The target is a bacterial MarR family transcriptional regulator.

Target sequence: MTRERQDLLSRSALGVFRLNGRFLAVADELAKPAGLTAAWWQVLGAVLHDPLPVSGIARTMGITRQSVQRIADLLVERGLAEYRPNPAHRRAKLLAPTDEGRAAIAEINPGHAAFADRLAEAFGEAELADAVRVLERLSKVLDTMPPAVTEP

Starting minibinder sequence: SMTVREQLFEILEYFAANDRHSVDEIERLVDLADQVQIQFLGDEEMYEAIDYVISYAMDALDDAGDPAKVAKILRELKPHVEKALGLLRALQ

Computed backbone of the complex, before any changes:
């Protein structure tokens, strides 16, 4: 029982690590014609509808604040995003897309939709929905579990 | 051996107890806070408290050439240091 559970945990984690690499490669391919990387697309996409501070973006992406800060600064330098004052936070600014940033995202949409169709046909739309449900539940459980080392 | 969370707790105590800090100390606070923050993706209050600590510490580093600005920023940082300490103590 315990050894089998350890095996499932390990295989889950390694499977997620491998899938992360595969999804980033696909995202880079889809974003390249718009002049974006996968990371730039993810950050810009996170603020497409609602401006967010860098920390909110980082929380959404599950990566460090410093990593997102570097990408946000590059997006601003390139004119794809801008910083705005945050009425709720004296020192943290909101990142928001520019019109050029929105246009770049819009350029990706046809390829993204086409790939989504191909993936659903190859893997199964129902199976993809199941994968989403399982991944979201596992992520939520991990977010709420006590520290990895606990006292009885 | 001390975990990164325990190291953050200690440096936060140091920042709560002292008014002046070197660039190296502020950089260490940011590095530890950044590593610990990702452990709290599901804890909005803790995540936000650490985020304020990072934000003020980074502002202090950005203004390191102006001691008066740094001193002001570090004073404004202290309540956020104390908030983060309180939350970390509650995890105990």

All structures and effects are computed rather than measured, with each outcome drawn from a comparison of predicted interfaces.

The first variant carries Q37M in helix 2, where binder Gln37 only grazes target Arg65. Predicted binding improves, and this becomes the running best, on which variants are built until one surpasses it. Met37 packs against Arg65, probably because its flexible, nonpolar chain suits the arginine's aliphatic stem, and binder Val30 now meets target Gln66.

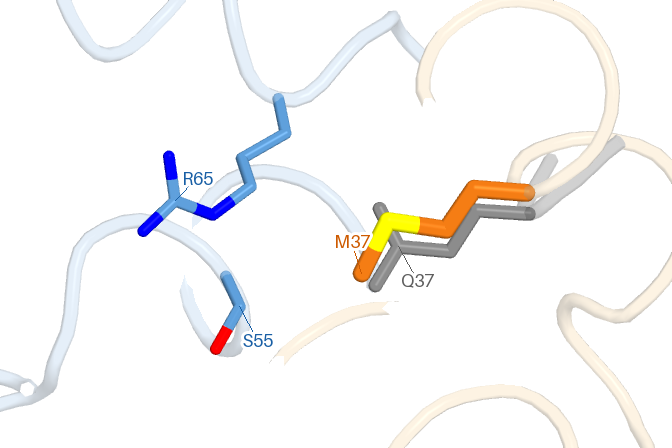
Q37M beside target Ser55 and Arg65, with the old side chain gray, the new one orange and target residues blue. The close-ups each come from a single predicted structure, whose polar contacts are dashed; the text counts only contacts that most of the models share.

V30M and E44R replace binder residues resting on target Gln66 and Arg59, respectively. This variant's modelled binding is far weaker than that of the running best. Met30 finds no steady partner, and binder Ser55 loses its hydrogen bond to target Arg65. Arg44 still lies against Arg59, where like charges may add to the cost.

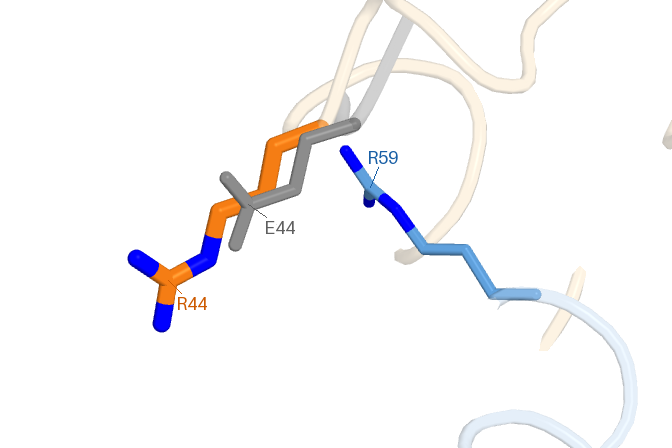
E44R beside target Arg59.

M37Q reverts the methionine on target Arg65, while D59S replaces a helix 3 aspartate salt-bridged to target Arg91. The pair hardly moves predicted binding and is not kept. Gln37 only brushes Arg65, and Ser59 packs against Arg91. New salt bridges, from binder Asp34 to Arg65 and binder Glu76 to target Arg90, may offset the losses.

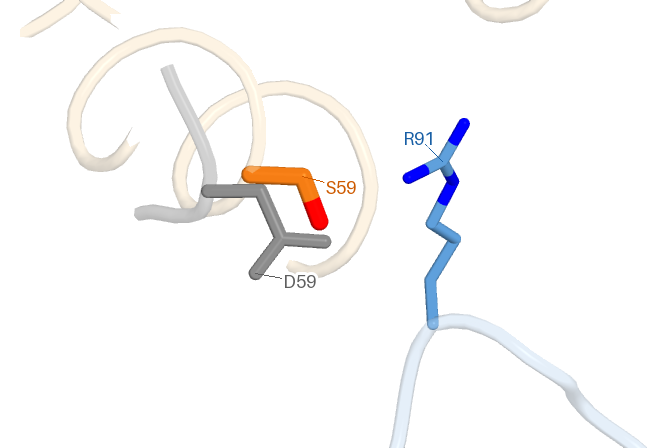
D59S beside target Arg91.

L41Q alters a loop leucine touching target Arg59 and Gly62, and I54Q an isoleucine against target Arg65. Calculations indicate that together they strongly disfavor complex formation. Gln41 keeps the backbone hydrogen bond to Arg59 but not the packing. Gln54 still meets Arg65, yet binder Met37 no longer does, suggesting a disturbed nonpolar seat for that arginine.

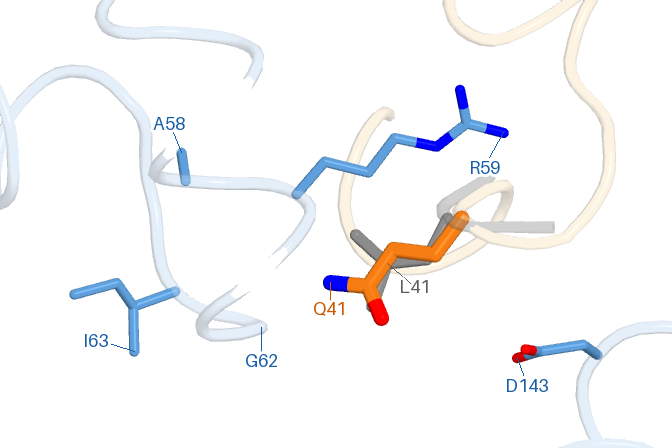
L41Q with target Ala58, Arg59, Gly62, Ile63 and Asp143.

R5A removes an arginine lying on target Pro147, and D34E lengthens an aspartate hydrogen-bonded to the backbone of target Arg65 and Gln66. Predicted binding worsens sharply. Ala5 has no steady contact, and Glu34 trades the backbone bonds for a salt bridge with Arg65. Its extra methylene may carry the carboxylate past those backbone groups.

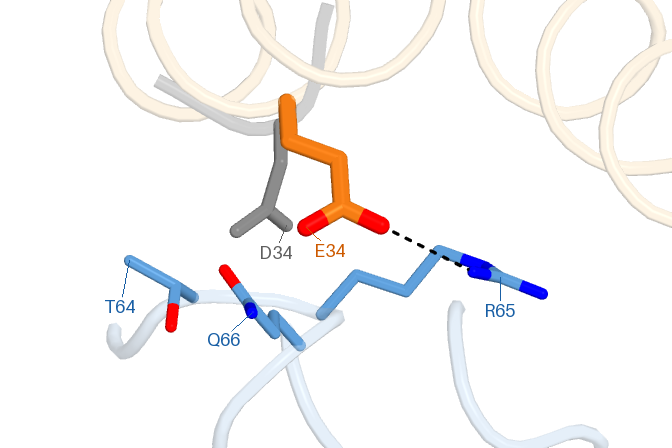
D34E with target Thr64, Arg65 and Gln66.

V30W enlarges the valine on target Gln66, and D59M removes an acid paired with target Arg91. Computed binding is much weaker than that of the running best. The binder cannot be placed reliably, so contacts offer no explanation.

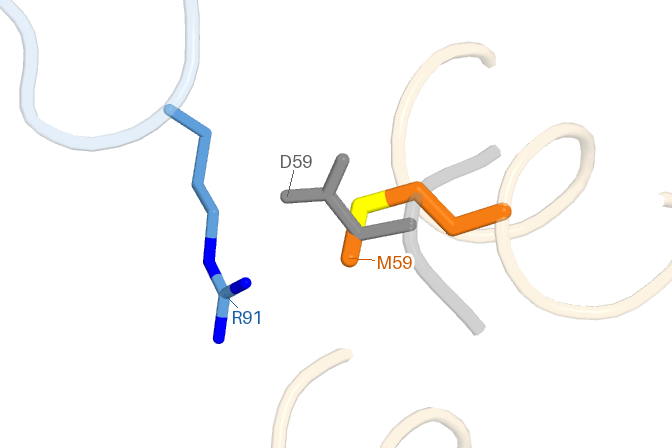
D59M beside target Arg91.

D59Q and E76R replace both binder acids that form salt bridges with target Arg91. These edits severely impair predicted binding. Gln59 hardly reaches Arg91, and Arg76 puts a positive charge near it, plausibly turning attraction into repulsion.

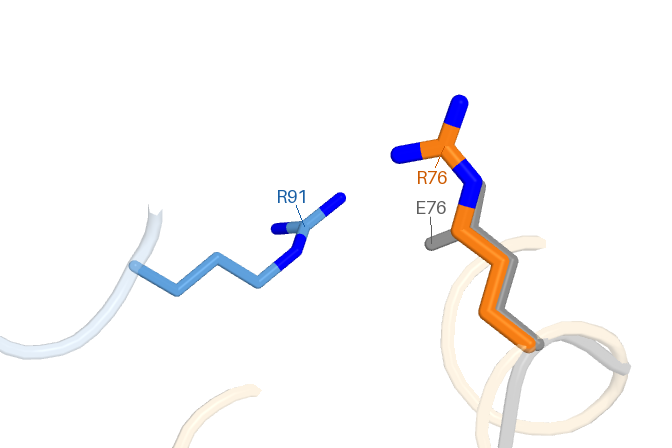
E76R near target Arg91, with the old binder overlaid on the new pose.

M58E changes a helix 3 methionine that lightly touches target Gln66. Calculations indicate that it disfavors complex formation. Binder Glu58 and Asp34 both gain salt bridges to target Arg65, but Asp34 loses its bonds to the target backbone and binder Val30 leaves Gln66. The added charge pairs seem worth less than the contacts they displace.

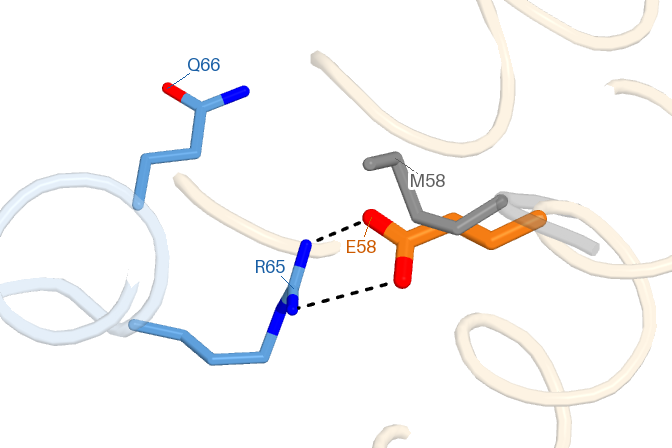
M58E with target Arg65 and Gln66.

I38F and Q39M alter neighbors in helix 2, where Ile38 rests on target Gly62 and Ile63 and Gln39 has no steady partner. Predicted binding improves, and both edits join the running best. Phe38 also reaches target Thr64, while Met39 skims target Pro147, which binder Arg5 leaves. The broad ring may cover the target loop better, though neither edit is tested alone.

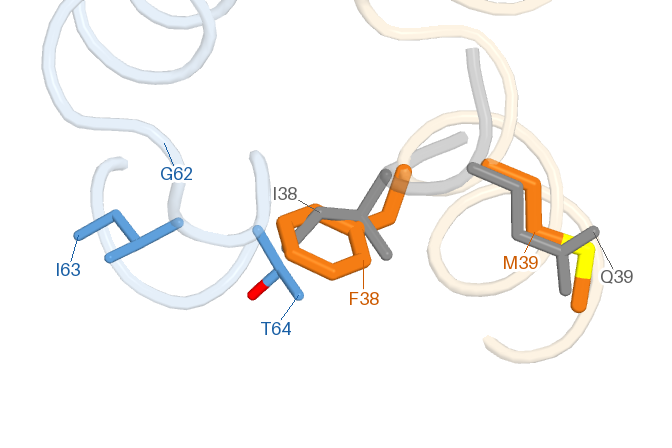
I38F and Q39M with target Gly62, Ile63 and Thr64.

D43E extends a loop acid at the edge of target Arg59, and Y52W enlarges the ring against target His89. Modelled binding is on par with that of the running best, which stands. Both new residues keep the old contacts. Binder Tyr56 gains a hydrogen bond to target Arg90 as binder Phe38 leaves target Gly62, perhaps an even exchange.

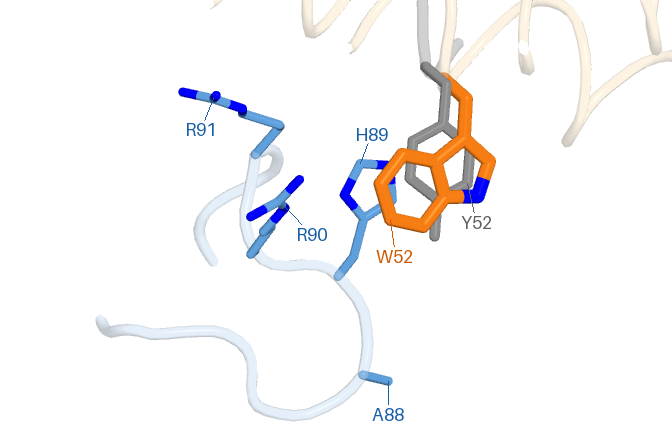
Y52W with target Ala88, His89, Arg90 and Arg91.

L41Q returns, now with D63E; binder Leu41 lies against target Arg59, while binder Asp63 has no steady contact. The pair improves predicted binding and is carried forward. Gln41 retains only the backbone bond to Arg59, Glu63 remains unpartnered, and binder Asp59 gains packing on target Arg91. These contacts do not clearly explain the gain, but it hints that the earlier loss with L41Q owed more to I54Q, albeit in a different background.

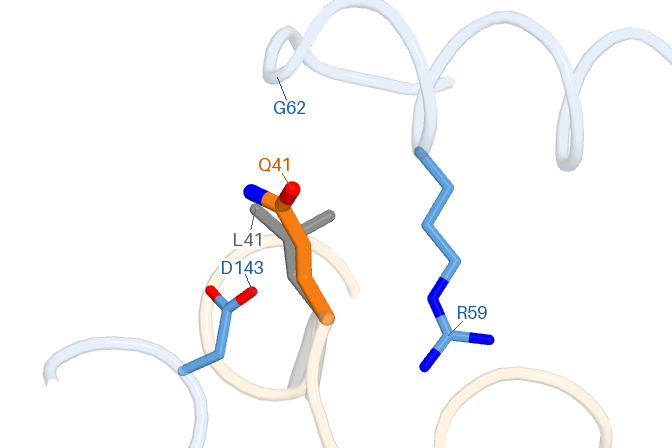
L41Q with target Arg59, Gly62 and Asp143.

M37A and M58Q replace the methionines that cushion target Arg65 and graze target Gln66. Computed binding worsens greatly. Neither new residue holds a target contact, binder Val30 leaves Gln66, and binder Asp34 loses its bonds to the target backbone. One or both methionines may therefore help position this whole patch.

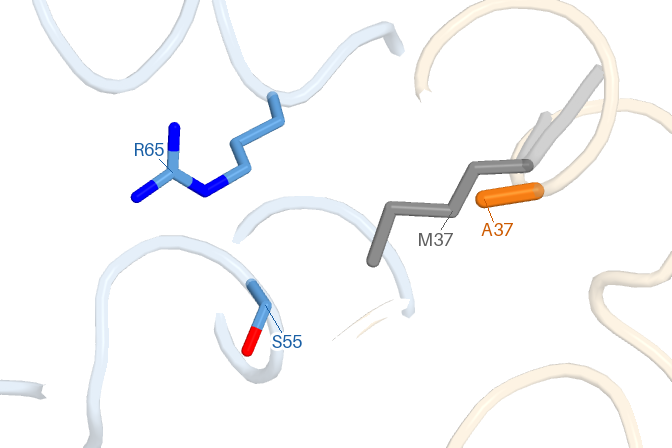
M37A with target Ser55 and Arg65.

Q41L restores leucine beside target Arg59, and Y47W replaces a tyrosine that packs against target Ser55 and Arg59 and hydrogen-bonds to their backbone. This variant's expected binding is far weaker than that of the running best. Leu41 regains its packing, but Trp47 lies on target Ala58 and Arg59 without those bonds, and binder Met37 loses target Arg65. The missing hydroxyl is a likely cause, although the reversion may contribute.

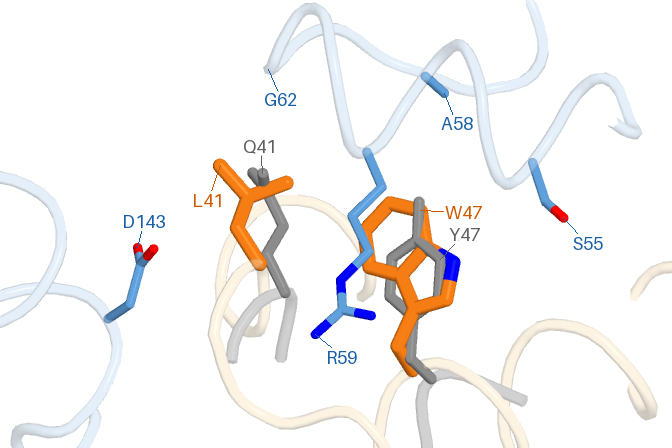
Y47W and Q41L with target Ser55, Ala58, Arg59, Gly62 and Asp143.

D34A and S55A trim two polar binder residues: Asp34 bonds to the backbone of target Arg65 and Gln66, while Ser55 bonds to Arg65 and touches target Arg91. The edits greatly impair predicted binding. No dependable arrangement emerges, consistent with at least one of these side chains anchoring the complex.

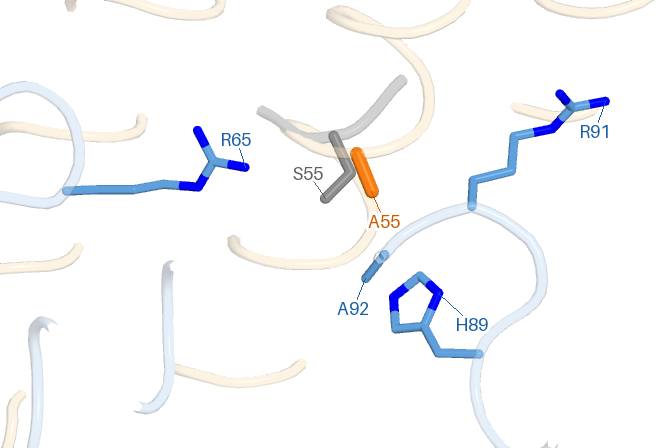
Binder S55A with target Arg65, His89, Arg91 and Ala92.

M58Y puts a ring in place of the methionine that skims target Gln66. Calculations indicate that it strongly disfavors complex formation. Tyr58 only brushes target Arg65 and Gln66, and binder Val30 loses its hold on Gln66. Such small changes hardly explain so large a loss, though a rigid ring may fit poorly here.

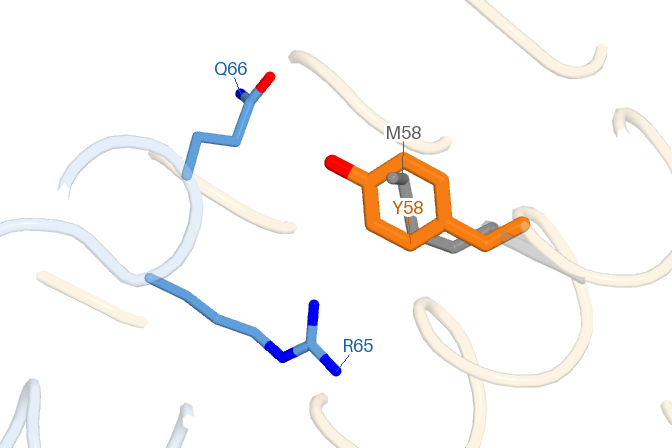
M58Y with target Arg65 and Gln66.

Y56W and I73Y add bulk around target Arg91, which lies against binder Tyr56 and just reaches binder Ile73. Predicted binding worsens markedly. The modelled complex is too uncertain to assign contacts, so crowding near the arginine is only a conjecture.

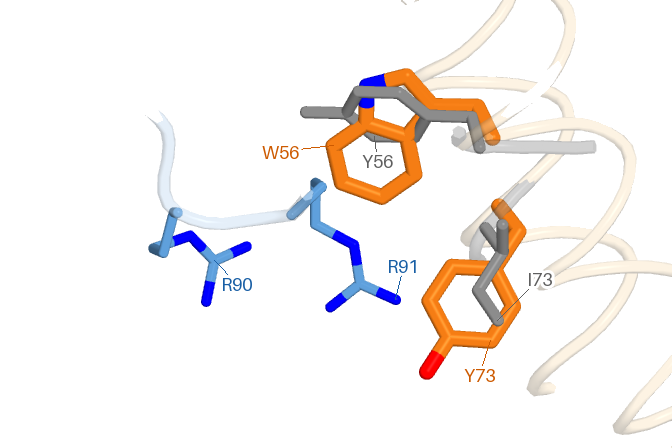
Y56W and I73Y with target Arg90 and Arg91.

I73P and E76L alter helix 4, where Ile73 grazes target Arg91 and Glu76 forms salt bridges with target Arg90 and Arg91. Computed binding is far weaker than that of the running best, again without a reliable placement. Proline may disrupt the helix, and leucine cannot supply the lost charge.

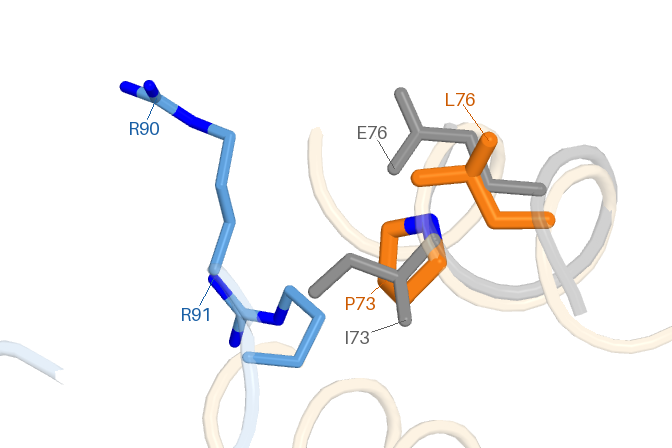
E76L and I73P with target Arg90 and Arg91.

The best design overall carries Q37M, I38F, Q39M, L41Q and D63E. It is predicted to bind far better than the starting design, through a confidently modelled interface.

Final sequence: SMTVREQLFEILEYFAANDRHSVDEIERLVDLADQVMFMFQGDEEMYEAIDYVISYAMDALDEAGDPAKVAKILRELKPHVEKALGLLRALQ

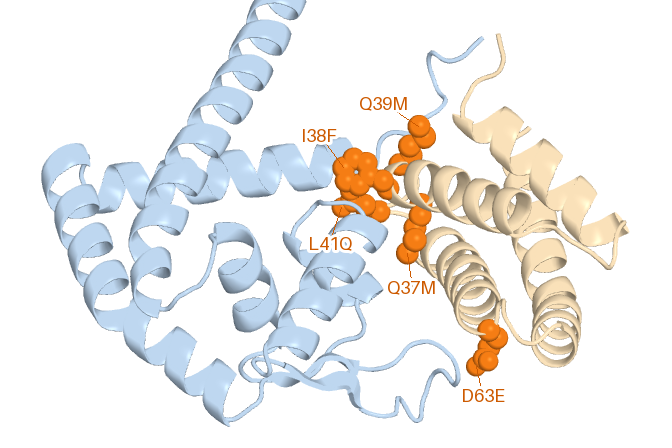
The final complex, with the target pale blue, the binder pale orange and side chains that differ from the start as orange spheres.

The predictions favor a binder that meets the target's arginines with both acids and nonpolar surface while hydrogen-bonding to nearby backbone. Around target Arg65 and Gln66, that means a short carboxylate at binder Asp34, packing from Val30, Met37 and Ile54, a salt bridge from Asp51 and a hydrogen bond from binder Ser55. Binder Phe38, introduced with Met39, covers target Ile63 and Thr64. Target Arg59 is held by binder Tyr47, the acid Glu44 and the backbone of Gln41. Target Arg91 is met by the binder's Tyr56 ring and the acids Asp59 and Glu76, while target His89 accepts either tyrosine or tryptophan at binder position 52.

The predictions disfavor glutamate or tyrosine in place of binder Met58. Less certainly, since these edits come in pairs, they also disfavor positive charge at binder positions 44 and 76, extra bulk at 30, 47 and 56, a polar residue at 54, proline in helix 4, and trading hydrogen bonds to the target backbone for another salt bridge.